# Designing a minibinder for trafficking protein particle complex subunit 2-like protein

The surface this binder covers on trafficking protein particle complex subunit 2-like protein is mostly helical. A valine and a tyrosine form a nonpolar patch in the middle, with acidic residues at both ends and nonpolar loop residues nearby.

Target sequence: MKLRCIAILNRQDIPVYMRSFDDAPSEESTVKYQYLAHTSVDVIEERMANAKSSSDLYLGLLQTVGELAIYGYVLNTGARILLVISVPESVVRSAAIREIFQQIHAGYIALICNPFNEGGKLVSSKFDLIINELGRVHAA

Starting binder, 82 residues: GEEEISEEEREVIEEYPEEFEEIKRFFGLLERILRIFHPGISEEEFDKRLAKARKRYVKYFSEVYGKPLEIVEKLLRIYARQ

Predicted complex (target, then binder):
């Protein structure tokens, strides 16, 4: 499993965080992930509209496009976390994907629950460390 | 067909030239990506997906450039007519 992109969208479906792990960043790659995020919002909306009451924040696989698979997770605040994974032929266990989401979720909550102050850089640094480690562990 | 930019539209482009160039570059790339992801897509379905993408990106472009939504919408309308 190779992690390609992490995106966080707010309740208004505006990307508030987007991190690509591609080795050679390009303008085309950036537009690609933004498109995938927007189309994933449509899938999330359809699933949420059809869902009965559920306590599980994990939506699972939202869509596949080419060799990319996009997984979804919705927080109770309405924010959405998206994972884009390059998984051409591998079996991907749900537990592994859930673990990634849970780490991102915990880091994001810690980020938004810390009130703004002049020294807010430390909170942002901890989130970046979580995201960087996820990219490192899931590089191959 | 309609190819002429009104004086009002020209003034908006001249006031926000970098924003207009970024919009043109972004949506030019998006159009190519749509065809790559959806080989053999009909013209009707392509236009539908592109129109939906434009609506969702208006707020994003406004946030990125710190410009009012009305300006971003005007620039997108001018782009879409070309």
């Amino acid at each position: 499993m190779k992690l390609r992109c992490i995106a966080i969208l707010n309740r208004q479906d505006i990307p508030v965080y987007m991190r690509s792990f591609d080795d050679a960043p390009s303008e085309e790659s950036t537009v690609k992930y933004q498109y995938l995020a927007h189309t994933s919002v449509d899938v999330i909306e359809e699933r949420m509209a059809n869902a009965k009451s559920s306590s599980d924040l994990y939506l699972g696989l939202l869509q596949t496009v080419g060799e990319l698979a996009i997984y979804g997770y919705v927080l109770n605040t309405g924010a959405r976390i998206l994972l884009v994974i390059s998984v051409p032929e591998s079996v991907v266990r749900s537990a592994a994907i859930r673990e990634i989401f849970q780490q991102i979720h915990a880091g994001y909550i810690a980020l938004i629950c810390n009130p703004f102050n002049e020294g807010g850089k430390l909170v942002s640094s901890k989130f970046d460390l979580i995201i960087n480690e996820l990219g490192r562990v899931h590089a191959a | 067909g309609e190819e002429e930019i009104s004086e009002e539209e020209r003034e908006v482009i001249e006031e926000y030239p970098e924003e207009f160039e970024e919009i043109k570059r972004f949506f030019g790339l998006l159009e190519r990506i749509l065809r790559i992801f959806h080989p053999g897509i009909s013209e009707e379905e392509f236009d539908k997906r592109l129109a939906k993408a434009r609506k969702r990106y208006v707020k994003y472009f406004s946030e990125v450039y710190g410009k009012p939504l009305e300006i971003v919408e005007k620039l997108l309308r001018i782009y879409a007519r070309q």

The binder's helix 2 lies across the target's Val31 and Tyr35, while helix 3 reaches the target's Gln34, His38, Asp42 and the loop carrying Ile14 and Pro15. Each variant makes replacements in the best design so far. All structures and binding outcomes here are computed, not measured.

Variant 1. Does F37Q give the target a stronger partner than the starting design? Prediction: no, a roughly equivalent one. On helix 2, Phe37 rests against the target's Lys32, Tyr35, Leu36 and Val65. Glutamine keeps only Tyr35 and Val65, so the aromatic ring appears dispensable. The starting design stays.

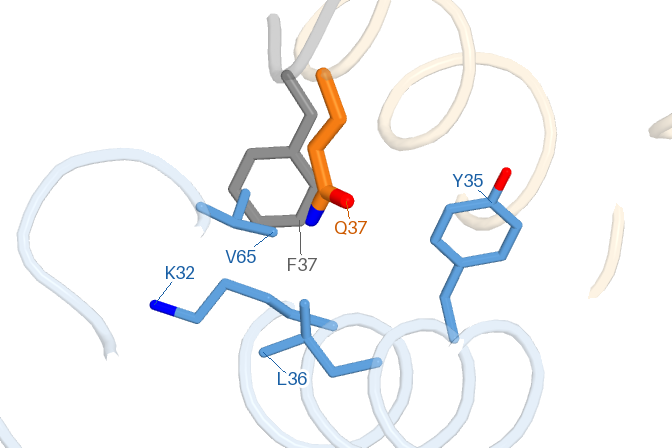
F37Q, with the old side chain in gray, the new one in orange, and target Lys32, Tyr35, Leu36 and Val65 in blue. These views use one predicted model apiece and draw its polar contacts as dashes; a bond that most other predictions lack is treated as absent in the text.

Variant 2. Would K52R be a gain or a loss for binding? Prediction: neither. Lysine and arginine at this helix 3 position both form a salt bridge with the target's Asp42, which probably makes them interchangeable. Lys52 stays.

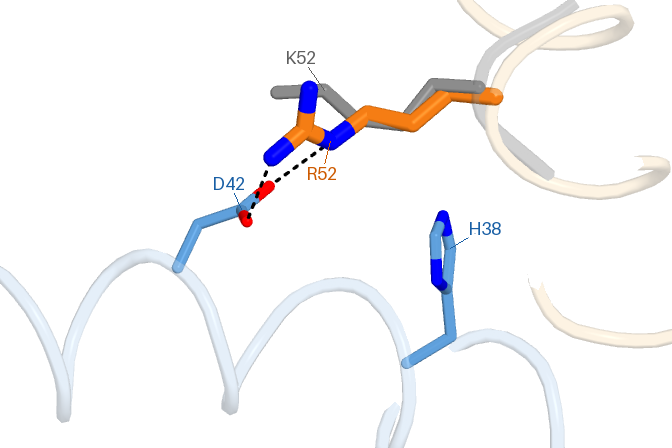
K52R beside target His38 and Asp42.

Variant 3. Does L34A cost anything in binding? Prediction: yes, binding weakens. Leu34 on helix 2 sits against the target's Tyr35, and with alanine the binder cannot be placed reliably. A methyl group is probably too short to cover the ring, and the replacement is dropped.

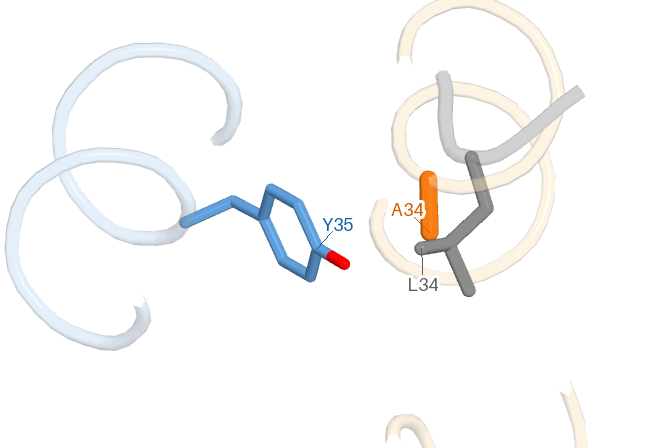
L34A beside target Tyr35.

Variant 4. True or false: L29A/R49M/Y60F would favor binding. Prediction: false; it strongly disfavors binding and is set aside. Beforehand, Leu29 on helix 2 contacts the target's Glu27, Glu28 and Val31, while on helix 3 Arg49 grazes target Tyr35 and Tyr60 meets target Pro15. The variant has no dependable modelled arrangement, and no single replacement can be blamed.

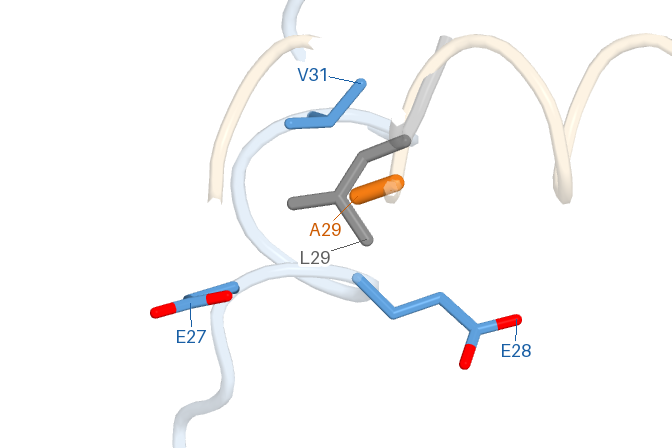
L29A beside target Glu27, Glu28 and Val31.

Variant 5. Does R25E/F26E/K52E make a stronger partner? Prediction: no, a much weaker one. Arg25 and Lys52 originally pair with the target's Glu27 and Asp42, and Phe26 covers target Val31. The new contacts are uncertain, but glutamates would plausibly repel both acids and suit the valine poorly. None is kept.

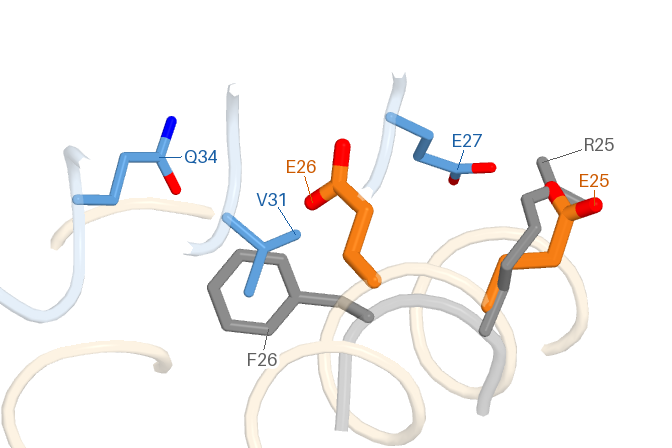
R25E and F26E, laid onto the earlier design's pose, beside target Glu27, Val31 and Gln34.

Variant 6. Is Y60T a gain or a loss for binding? Prediction: neither one. Threonine preserves tyrosine's contact with the target's Pro15, and binder Lys59 adds a hydrogen bond to the backbone of target Gln12. A large ring seems unnecessary here, though Tyr60 stays.

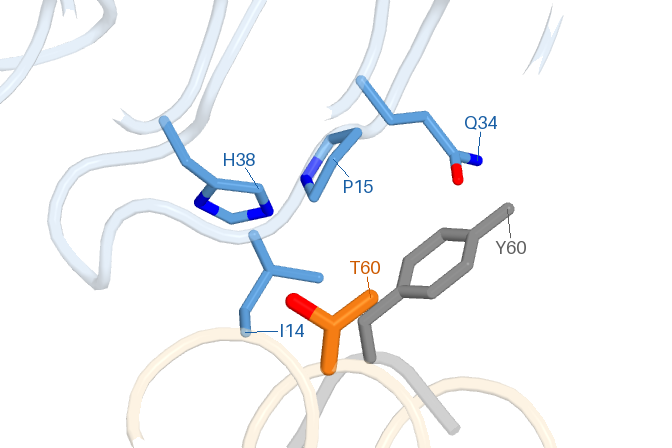
Y60T beside target Ile14, Pro15, Gln34 and His38.

Variant 7. Does L29R cost any binding? Prediction: yes, some is lost, so Leu29 stays. Arginine might seem a match for the target's Glu27 and Glu28, but leucine packs against both and against Val31. With no reliable placement for the variant, we can only infer that nonpolar fit matters more here than charge.

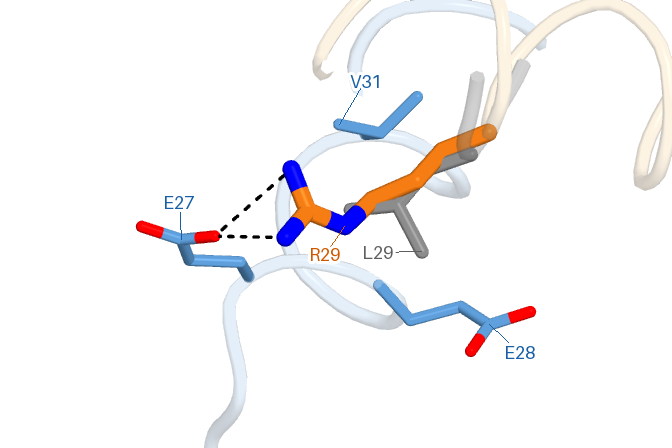
L29R beside target Glu27, Glu28 and Val31.

Variant 8. True or false: I36K would favor binding. Prediction: true, and this becomes the best design so far. Ile36 on helix 2 only brushes the target's Glu28, and lysine makes no persistent contact, so the contacts do not explain the gain. General attraction to this acidic region may help.

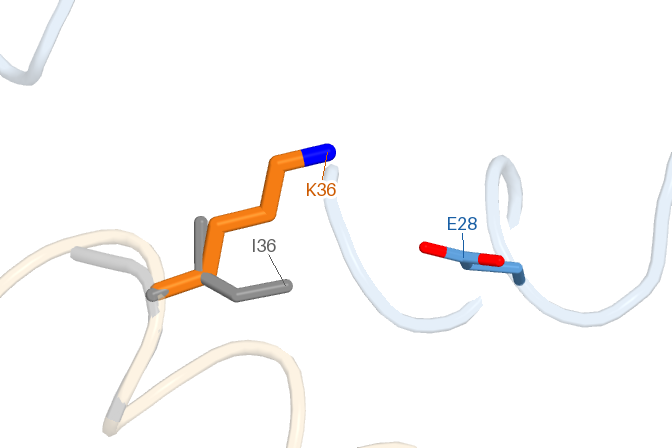
I36K beside target Glu28.

Variant 9. Does L34K/K52N/K59L give the target a stronger partner? Prediction: no, a far weaker one, which is discarded. Before the change, Leu34 touches target Tyr35, Lys52 meets target His38 and Asp42, and Lys59 lies against target Ile14. No trustworthy arrangement emerges afterward. Burying a charge at binder position 34 is one possible cause, but it is not tested alone.

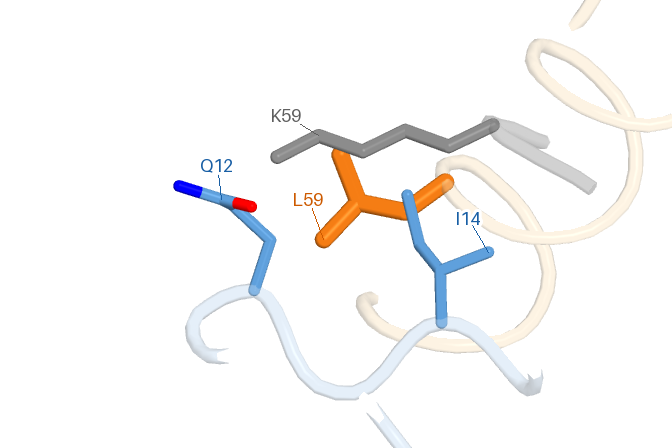
K59L beside target Gln12 and Ile14.

Variant 10. Would E63A be a gain or a loss for binding? Prediction: neither, so Glu63 stays on helix 3. Both side chains touch the target's Ile14, suggesting that the charge contributes little. Binder Lys36 picks up a salt bridge with target Glu28, without a clear overall benefit.

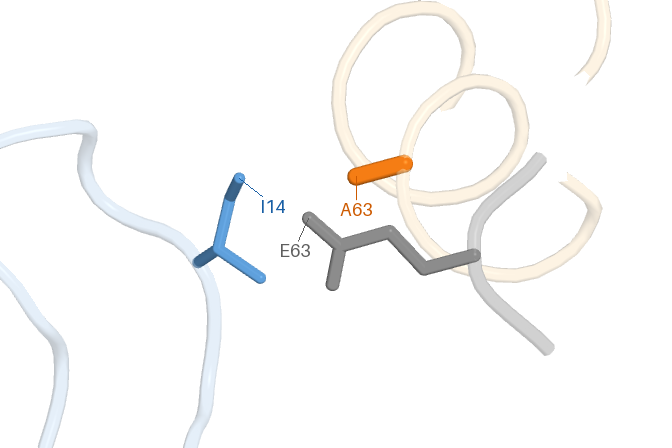
E63A beside target Ile14.

Variant 11. Does Y57E cost anything in binding? Prediction: no, it gains binding and is carried forward. Tyr57 on helix 3 leans on the target's Gln34 and hydrogen bonds to the backbone of Gln34 and Tyr35. Glutamate instead bonds to target Gln34 and His38. Binder Phe26 and Ala53 gain packing while Arg56 loses some contacts, so the smaller polar residue may let the helices settle differently.

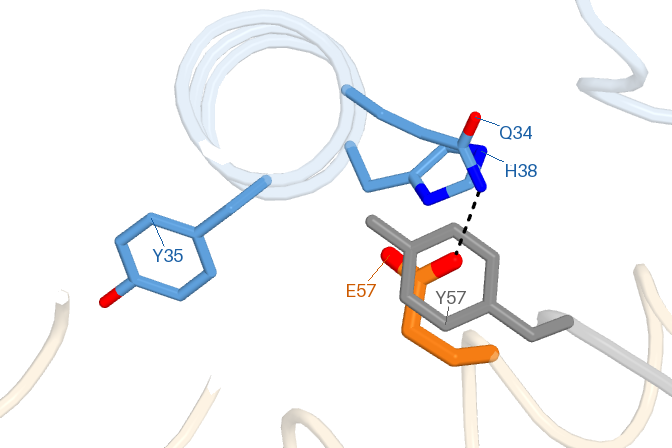
Y57E beside target Gln34, Tyr35 and His38.

Variant 12. True or false: L34I would favor binding. Prediction: true, and it is kept. Isoleucine contacts the target's Tyr35 as leucine does, and binder Ile33 now reaches that ring too. Given the loss with alanine, this position seems to reward nonpolar bulk of a particular shape.

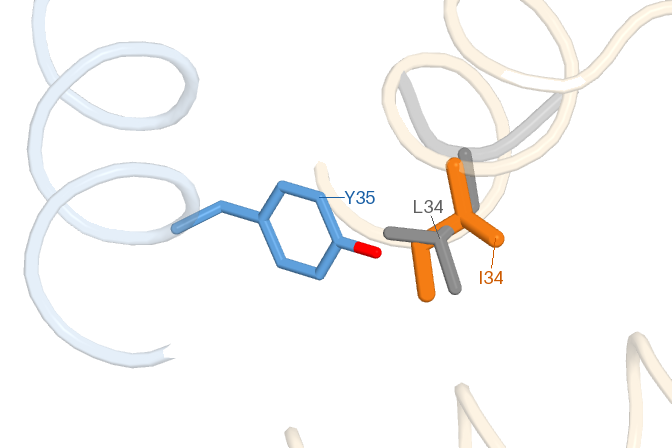
L34I beside target Tyr35.

Variant 13. Does L30F/R56E/E57R make a stronger partner than the best design so far? Prediction: no, a much weaker one, and it is dropped. Phe30 retains leucine's contacts with target Val31 and Tyr35. Glu56 hydrogen bonds to target His38 but gives up arginine's salt bridge with Asp42, while Arg57 keeps a bond to target Gln34 and loses His38. This variant alone cannot separate their effects.

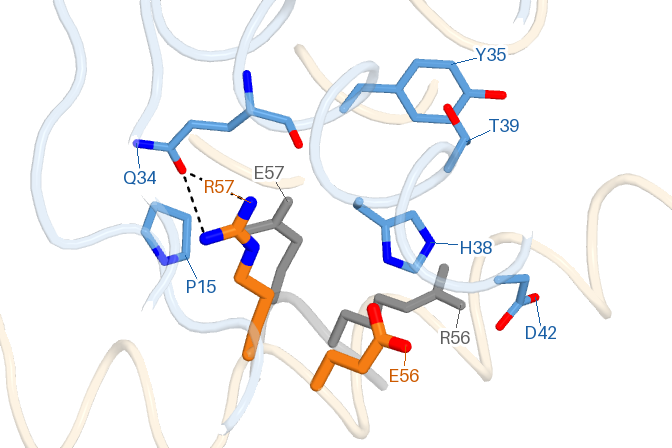
R56E and E57R beside target Gln34, Tyr35, His38 and Asp42.

Variant 14. Is L30F alone a gain or a loss for binding? Prediction: a large loss, so Leu30 stays. This helix 2 position still touches the target's Val31 and Tyr35, but binder Ala53 loses its contact with Tyr35. The larger ring probably crowds the center of the interface, which could be enough to account for the previous result.

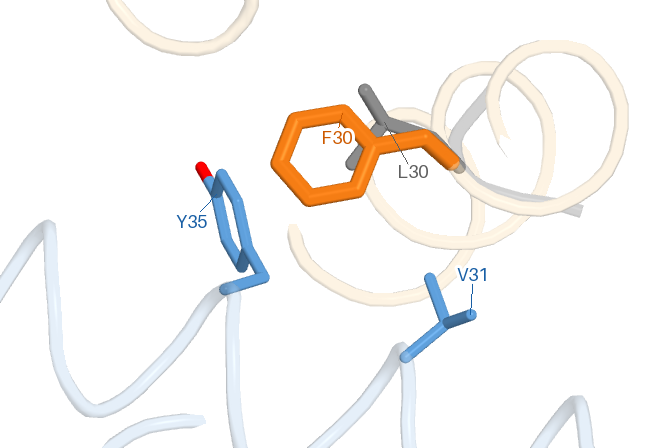
L30F beside target Val31 and Tyr35.

Variant 15. Does I33V/F37L/A51E cost any binding? Prediction: no, binding improves, and all three are carried forward. Val33 contacts target Val31 and Lys32, where isoleucine contacts Glu28, Lys32 and Tyr35. Leu37 keeps phenylalanine's partners, and position 51 on helix 3 has no lasting target contact before or after. Smaller side chains may seat helix 2 better, but the credit cannot be divided.

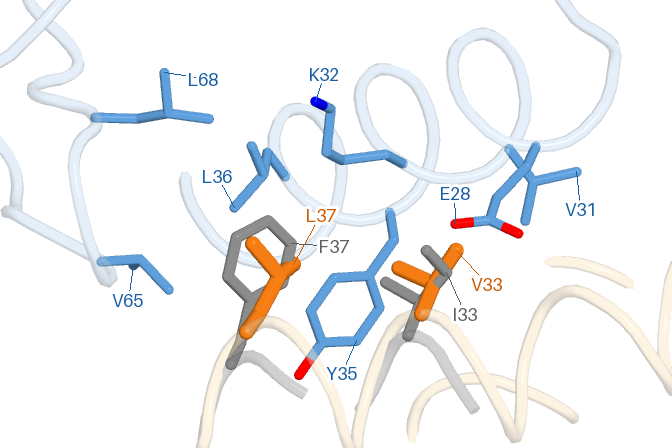
I33V and F37L beside target Glu28, Val31, Lys32, Tyr35, Leu36 and Val65.

Variant 16. True or false: R56H/E57N/Y60W would favor binding. Prediction: false; it disfavors binding and is not kept. His56 stays against target His38 but lacks the salt bridge with Asp42. Asn57 only skims target Gln34 and His38, where glutamate forms hydrogen bonds, and Trp60 holds target Pro15 but loses Gln34. Any of these losses could contribute.

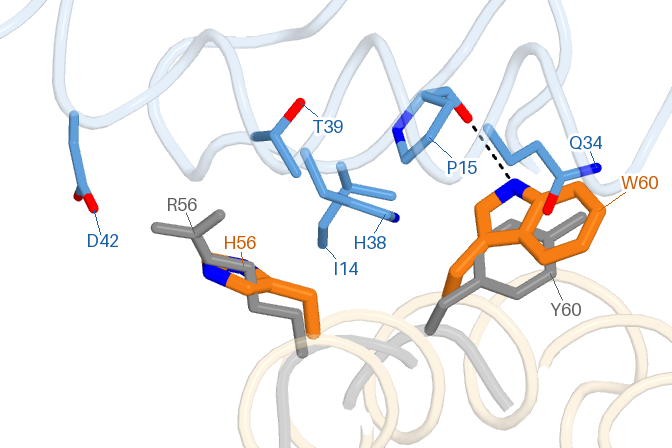
R56H and Y60W beside target Pro15, Gln34, His38 and Asp42.

Variant 17. Does Y60E give the target a stronger partner? Prediction: no, a far weaker one, so Tyr60 stays. Tyrosine rests on the target's Pro15 and Gln34, whereas glutamate finds no stable contact. The binder shifts, and its Glu57 stops packing against Gln34. Since threonine is tolerated in an earlier design, charge is a likelier problem than size.

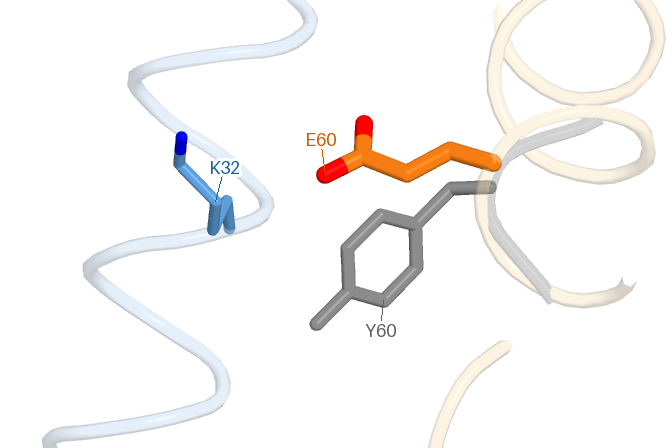
Y60E, with the earlier binder laid onto the variant's pose and target Lys32 drawn.

Variant 18. Would R56H alone be a gain or a loss for binding? Prediction: neither, and Arg56 stays. Histidine keeps the contact with target His38 without bridging to Asp42. That salt bridge thus appears optional, and the loss in variant 16 probably comes from E57N, Y60W or the combination.

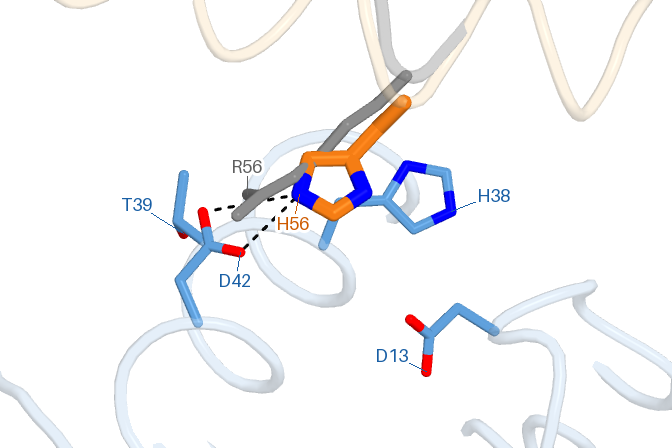
R56H beside target Asp13, His38, Thr39 and Asp42.

The best design overall is variant 15, which carries I33V/L34I/I36K/F37L/A51E/Y57E. It is predicted to bind far better than the start, with a confidently modelled interface.

Final sequence: GEEEISEEEREVIEEYPEEFEEIKRFFGLLERVIRKLHPGISEEEFDKRLEKARKREVKYFSEVYGKPLEIVEKLLRIYARQ

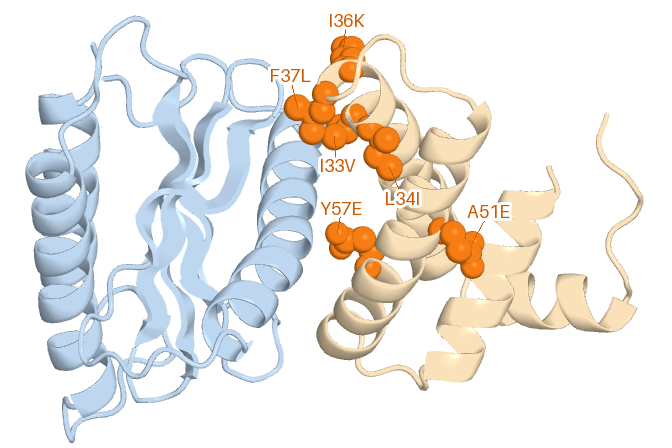
The final complex, with the target in pale blue, the binder in pale orange and side chains that differ from the start as orange spheres.

What does this target want from a binder? The predictions favor a closely fitted nonpolar face on helix 2, centered on the target's Val31 and Tyr35. That face uses leucine at binder positions 29 and 30 and isoleucine at 34, alongside Phe26, Val33 and the more tolerant position 37. Positive charges belong around it: in the final model, binder Arg25, Arg32 and Lys36 meet target Glu27 or Glu28, while Lys52 and the replaceable Arg56 meet target Asp42.

On helix 3, the predictions favor glutamate at 57 to hydrogen bond with target Gln34 and His38, and an uncharged residue such as tyrosine at 60 against target Pro15. They argue against arginine at binder position 29, phenylalanine at 30, alanine at 34, glutamate at 60, and making 25, 26 and 52 acidic together.